Scientist: The target is a helix-hairpin-helix DNA-binding motif class 1 domain-containing protein from unclassified Acidobacteriota, possibly just one domain of it: MRVTAIVLLIINLNTASVQQLQSLPGIGPALARRIVDFREKNHGFKRVEELLAVPGISEKRWRAIRDKVEVTPVGGNQAGVSGPHSPPRLLCELCEEGNITE

The starting design is an 80-residue minibinder: SDNDSEETIREKVMQLISLADRIGEGSPEAEEHFERIRRSFSPRNQRFVRDFYISYRNASSSEAAARVILRLLDALLNDQ

The predicted pose of the binder on its target:
Amino acid sequence: MRVTAIVLLIINLNTASVQQLQSLPGIGPALARRIVDFREKNHGFKRVEELLAVPGISEKRWRAIRDKVEVTPVGGNQAGVSGPHSPPRLLCELCEEGNITE
Amino acid sequence: SDNDSEETIREKVMQLISLADRIGEGSPEAEEHFERIRRSFSPRNQRFVRDFYISYRNASSSEAAARVILRLLDALLNDQ
Repeated sequence: MRVTAIVLLIINLNTASVQQLQSLPGIGPALARRIVDFREKNHGFKRVEELLAVPGISEKRWRAIRDKVEVTPVGGNQAGVSGPHSPPRLLCELCEEGNITE
Repeated sequence: SDNDSEETIREKVMQLISLADRIGEGSPEAEEHFERIRRSFSPRNQRFVRDFYISYRNASSSEAAARVILRLLDALLNDQ
């Protein structure tokens, strides 16, 4: 039951709760909430560097936490997904393509 | 207006990072959206955003990407 203790050293930015984020150095309740809010607005983090855009994440804080976080989905929790070979499904096809000439 | 709050500037930067990645993946919609955001800044800041894109696309490490992002944030937040 407590087999997951080893995984607690690396926090997944895309699945972590506000409470889990607070275990990171320099991350309090307000900053943790801001991280979650930015995650929701941007459909998840794709790189740890994106944290730098979050208000209150200084370069010093980013360096202190970058080795303690990752940006992967929750492994194996892919209800209805066939596997890692599935092509990305971009739903941004609602935007009409324009011809751009200089 | 010049006009953008700090929160708005940071949200735009977050969008620019995500869009830059998608442009590298070959998304024309991302390129158009990136340009729209870039044009929403003052003429002076539009140059910083263009320089950001060029540098970000050439960044080959996490540290290099972070440095490029910090440079953009510093330019946009201080040049308000």

Where do they meet?

Colleague: Binder helix 1 lies against target F38, K41, N42 and E50, while helix 4 covers target E49, L52 and W62. These structures and binding effects may be plausible, but all are computed, not measured. We compare each variant with the template, the best design so far.

Scientist: What does S62→D do in binder helix 4?

Colleague: It ranks lower. Serine hydrogen-bonds to target E49 and R66, whereas the aspartate variant has no reliable docking. A negative charge beside E49 is probably unwelcome.

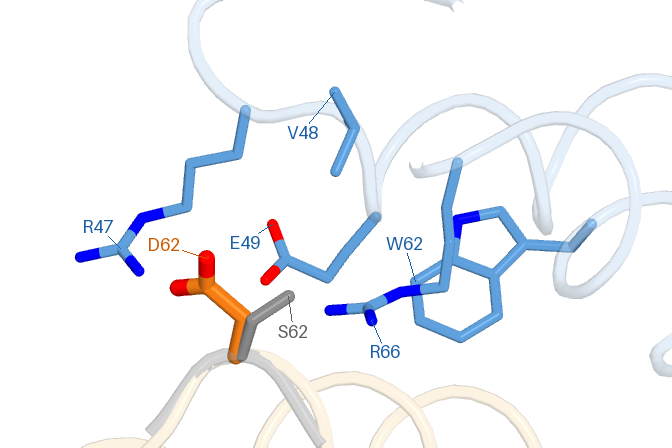
S62→D overlaid on the template's pose near target E49 and R66, with the old side chain gray, the new one orange and target residues blue. Only one of the repeated predictions is pictured each time, with dashes for its possible hydrogen bonds; a bond that most other predictions lack is treated as absent in the text.

Scientist: And S62→Y?

Colleague: The predicted effect is negative, again without a dependable pose. Tyrosine keeps a hydroxyl but holds it much farther out, so this spot may need something both small and uncharged.

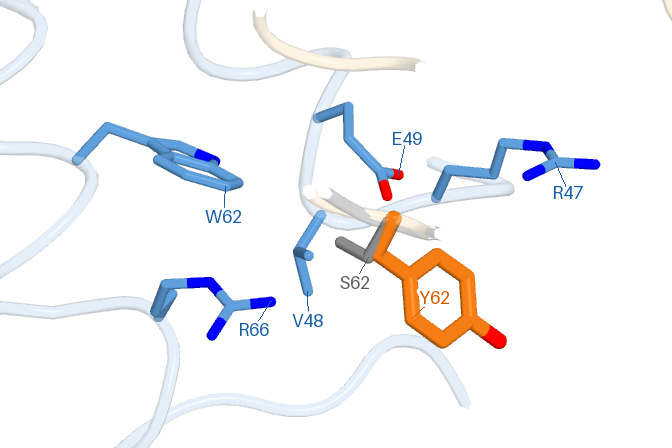
S62→Y overlaid on the template's pose near target E49, W62 and R66.

Scientist: What about P28→L in helix 2 with A66→E in helix 4?

Colleague: That ranks far lower, and its placement is uncertain. Binder P28 has no lasting contact, while A66 rests against target W62. Glutamate could disrupt that snug nonpolar fit, though the proline's loss may also matter.

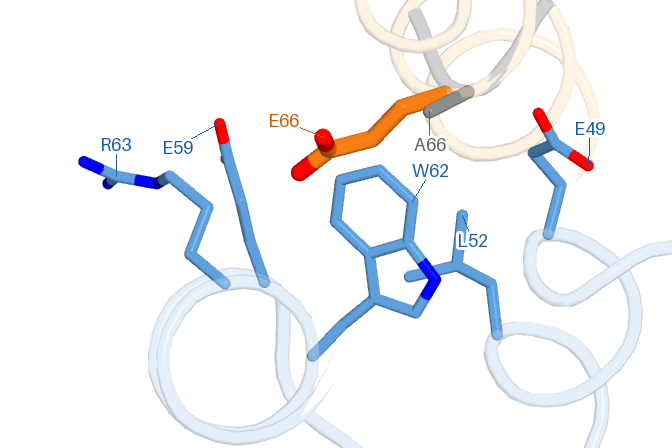
A66→E overlaid on the template's pose near target E59 and W62.

Scientist: How does S18→R in helix 1 fare with E35→L in helix 2?

Colleague: The modelled interface improves, making this the template. Serine only grazes target K46 and E50. Arginine lies along K46, forms a salt bridge with E50 and hydrogen-bonds to the backbone of target N42 and G44. Leucine gives position 35 a new contact with target L90. The pose shifts, costing binder S62 its bond to target R66 and I17 its packing against target E50. Either substitution could be responsible for the gain.

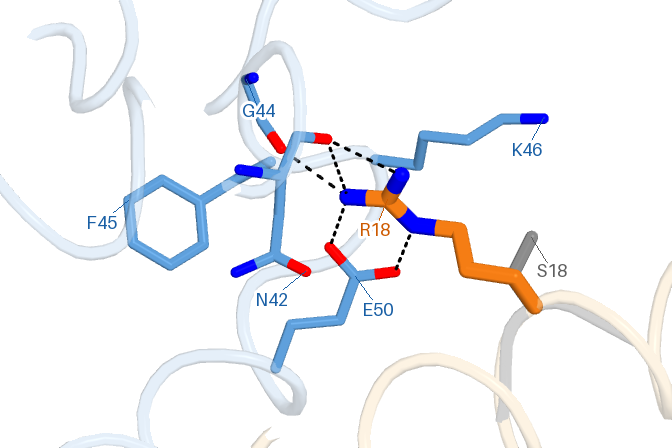
S18→R near target N42, G44, K46 and E50, with the old binder overlaid on the new pose.

Scientist: Suppose helix 1 takes I17→H and G24→H.

Colleague: It is expected to be a much weaker binder, with no trustworthy pose. Binder I17 only brushes target E50, and G24 skims target S82, G83 and H85. Such faint contacts don't explain the drop.

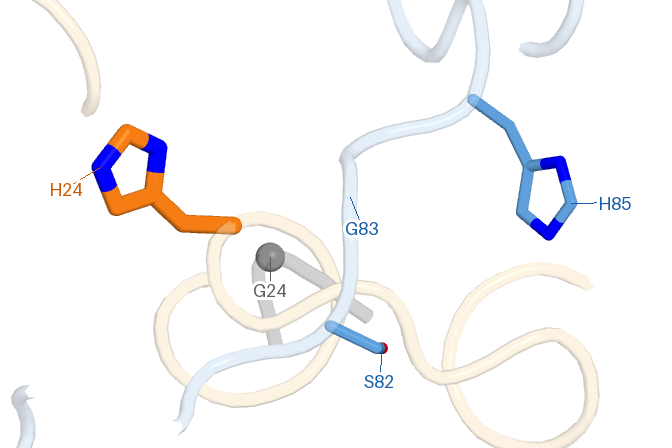
G24→H near target S82, G83 and H85.

Scientist: And M14→E in helix 1 with A66→S?

Colleague: The modelled interface deteriorates sharply. Methionine nestles among target F38, N42, F45 and E50. In a shifted pose, glutamate meets F38 and A53 and hydrogen-bonds to N42, but loses F45 and E50. Serine still touches target W62. Both put polar groups against aromatic surfaces, so either may be costly.

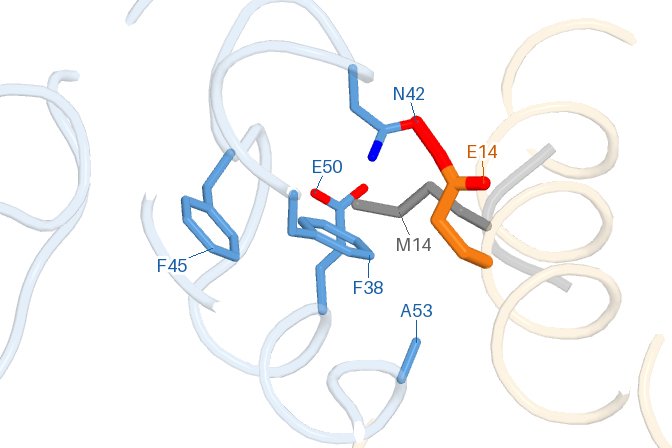
M14→E near target F38, N42, F45 and E50.

Scientist: What happens with R47→Y and Y53→L in binder helix 3?

Colleague: The ranking is essentially unchanged, so the template stays. Position 47 loses a marginal contact with target I100, and leucine meets target L90 and L91 just as tyrosine does. The ring seems dispensable.

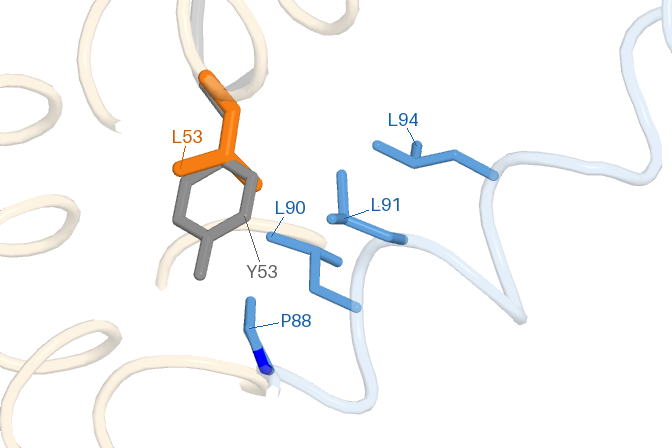
Y53→L near target L90 and L91.

Scientist: And R10→V alone, in helix 1?

Colleague: The predicted effect is strongly negative. Arginine hydrogen-bonds to the backbone of target A53 and leans on P55. With valine, no convincing pose emerges, plausibly because it lacks both the reach and a side-chain donor.

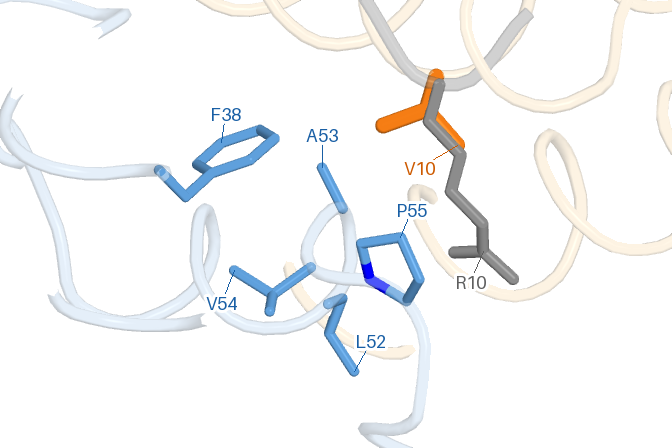
R10→V near target A53 and P55.

Scientist: What does I69→R do in helix 4?

Colleague: It ranks far lower. Isoleucine fits against target E49 and L52. Arginine might seem a natural partner for E49, yet the variant has no reliable placement. Nonpolar cover for L52 probably matters more here.

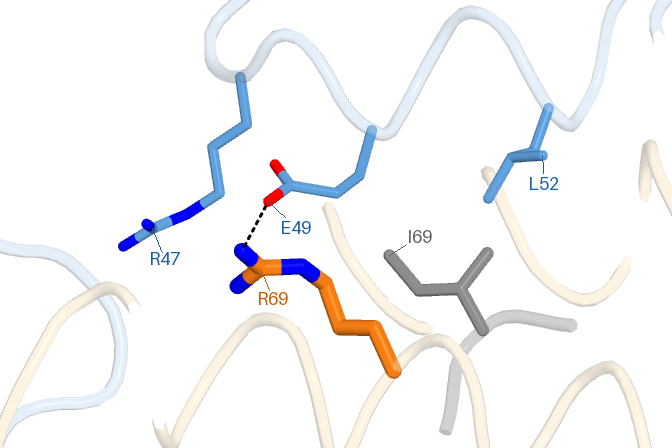
I69→R near target E49 and L52.

Scientist: How about M14→F with R38→K in helix 2?

Colleague: The predicted effect is neutral, and neither is kept. Phenylalanine retains methionine's partners and adds target A53, while lysine loses the arginine's salt bridge to target E96. The effects could cancel, or both be small.

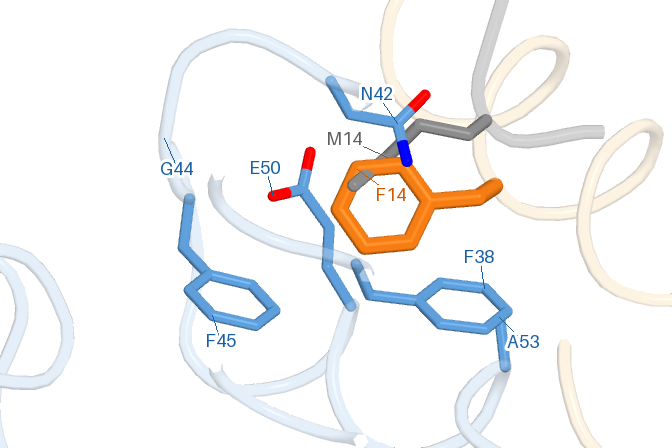
M14→F near target F38, F45 and A53.

Scientist: And Y53→F with A59→E in a binder loop?

Colleague: That is expected to be a weaker binder. Phenylalanine keeps target L91 but loses L90, and position 59 makes no steady contact either way. Reduced packing may contribute, but so may the added charge.

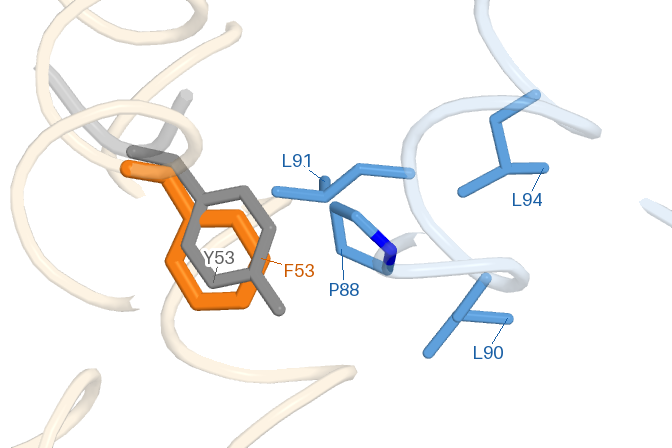
Y53→F near target L90 and L91.

Scientist: What about E31→A in helix 2 with A65→R in helix 4?

Colleague: This ranks higher and becomes the template. Binder E31 touches target P88 and R89 and hydrogen-bonds to the backbone of R89 and L90; alanine touches L91 instead. Binder A65 simply rests on target E49, whereas arginine adds a salt bridge, despite lying against the like-charged target R47. Binder F34 also gains target L94. The bridge may help, but its share isn't isolated.

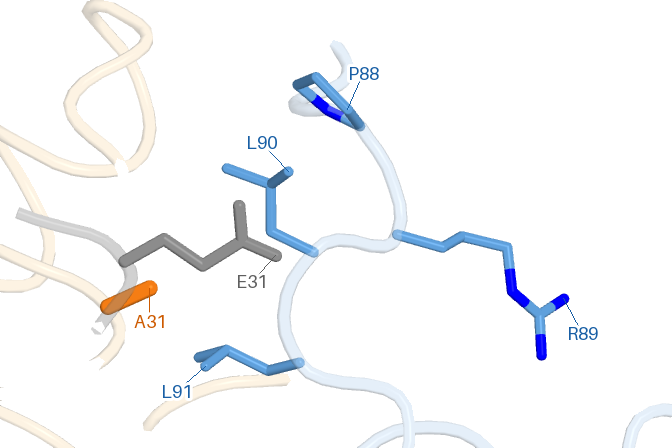
E31→A near target P88, R89, L90 and L91.

Scientist: And M14→V with Y53→M?

Colleague: The predicted effect is positive, so both enter the template. Valine keeps target F38 and N42 but gives up E50 and A53. At 53, tyrosine by now touches only target L94, while methionine reaches L91 too. Binder R38 gains a bond to the backbone of target L94, and E63 meets target R63. Position 14 apparently needn't be large, though the gain may come from 53.

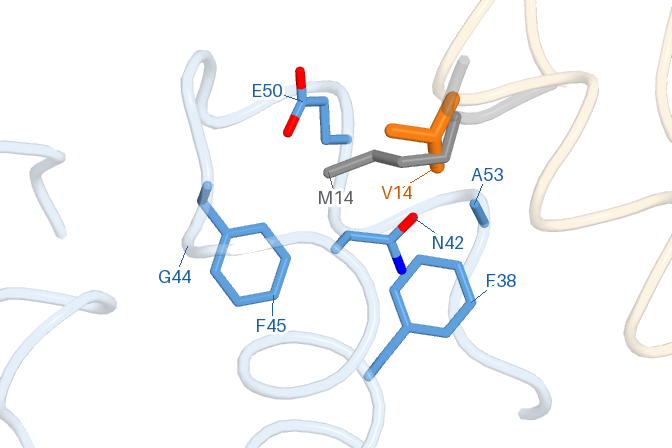
M14→V near target F38, N42, E50 and A53.

Scientist: What does E7→Q do in helix 1?

Colleague: The ranking holds about level, and E7 stays. Its salt bridge to target K41 dwindles to a glancing contact with glutamine, suggesting that this bridge contributes little.

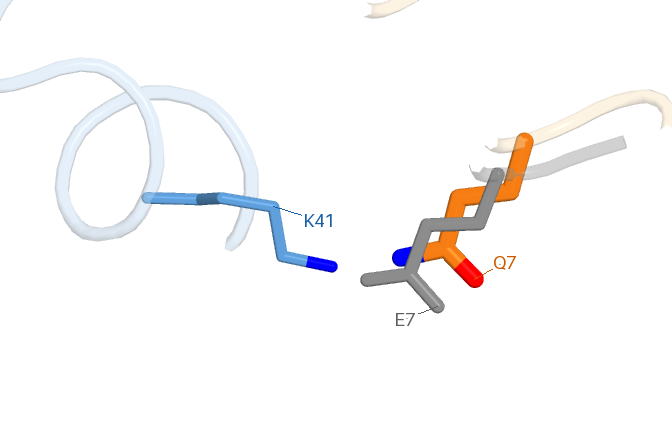
E7→Q near target K41.

Scientist: And R10→Q with E63→A in helix 4?

Colleague: The modelled interface deteriorates badly. Glutamine touches target A53 and P55 but lacks arginine's backbone hydrogen bond. Alanine loses the salt bridge to target R63 and only grazes R66. That fits the valine result at position 10, although E63→A may share the cost.

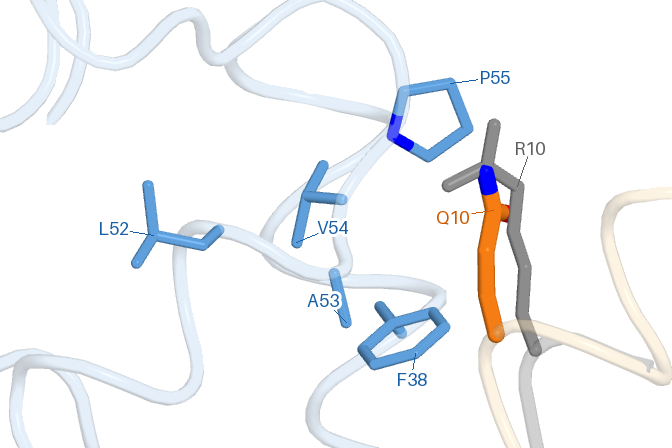
R10→Q near target A53 and P55.

Scientist: How does M53→Y fare with R65→I?

Colleague: It ranks about the same, leaving the template in place. Tyrosine keeps target L94 and trades L91 for C95. Isoleucine still touches target E49, shedding both the salt bridge and the nearby like charge of target R47. Those changes may offset each other, so R65 doesn't look essential.

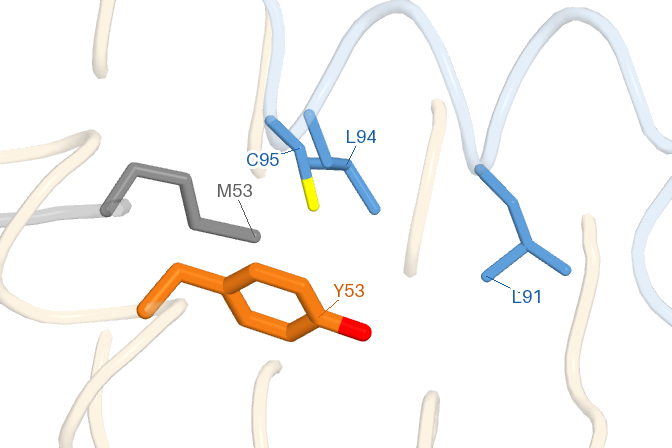
M53→Y near target L91, L94 and C95.

Scientist: What about L70→A in helix 4?

Colleague: It is expected to be a stronger binder and becomes the template. Leucine touches target L52 and E59, alanine only E59. Binder E63 also loses its bridge to target R63, and R38 its backbone bond. These losses don't explain the gain; perhaps a smaller side chain lets the helix settle better.

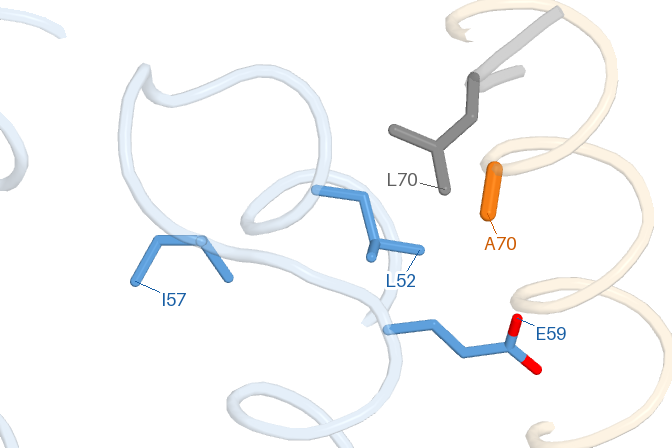
L70→A near target L52 and E59.

Scientist: And E32→M in helix 2 with I69→N?

Colleague: The predicted effect is negative. Position 32 has no lasting target contact either way, while asparagine scarcely reaches target E49 and L52, which isoleucine covers. Together with the arginine result, that suggests position 69 needs a hydrophobic side chain.

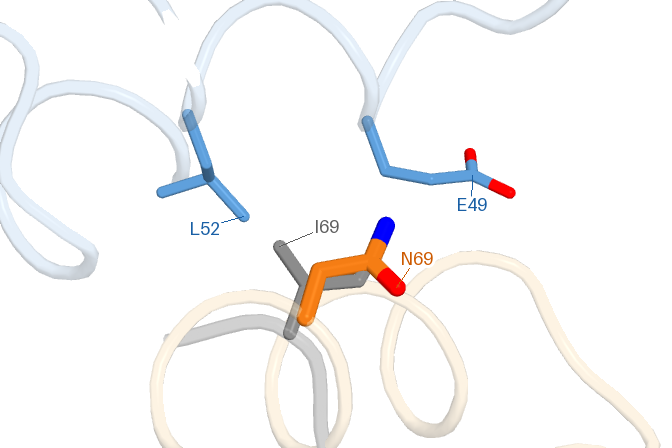
I69→N near target E49 and L52.

Scientist: Which design comes out best overall?

Colleague: The one carrying M14→V, S18→R, E31→A, E35→L, Y53→M, A65→R and L70→A. It ranks far higher than the start, with a confidently predicted interface: SDNDSEETIREKVVQLIRLADRIGEGSPEAAEHFLRIRRSFSPRNQRFVRDFMISYRNASSSEARARVIARLLDALLNDQ

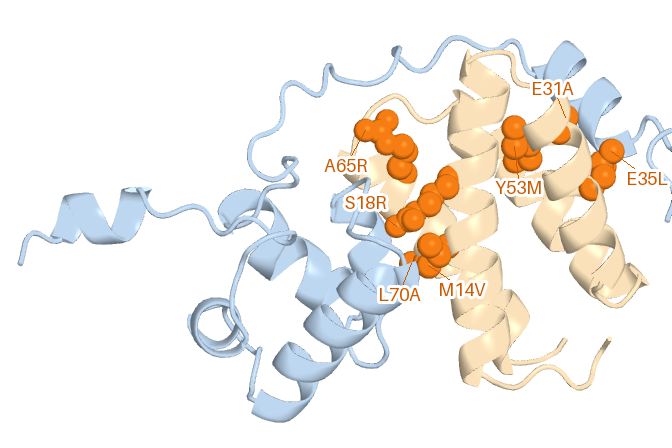
The final complex, with the target pale blue, the binder pale orange and side chains that differ from the start as orange spheres.

Scientist: So what does this target want from a binder?

Colleague: The predictions favor an interface carried by helices 1 and 4. On helix 1, they favor arginine at 10 for the backbone of target A53, and a nonpolar residue at 14 against target F38. Arginine at 18 suits target E50 and the neighboring backbone, though it only appears as part of a paired change. On helix 4, they favor serine at 62 beside target E49, hydrophobic isoleucine at 69 against target L52, and alanine at 70. Alanine at 66 against target W62 also looks worth keeping. Positions 7, 53 and 65 seem more forgiving.

The predictions argue against shortening binder R10, putting an acid or a bulky ring at 62, or making 69 polar or charged. On evidence from paired substitutions only, they also discourage glutamate at 14, polar residues at 66, and histidines at 17 and 24 together.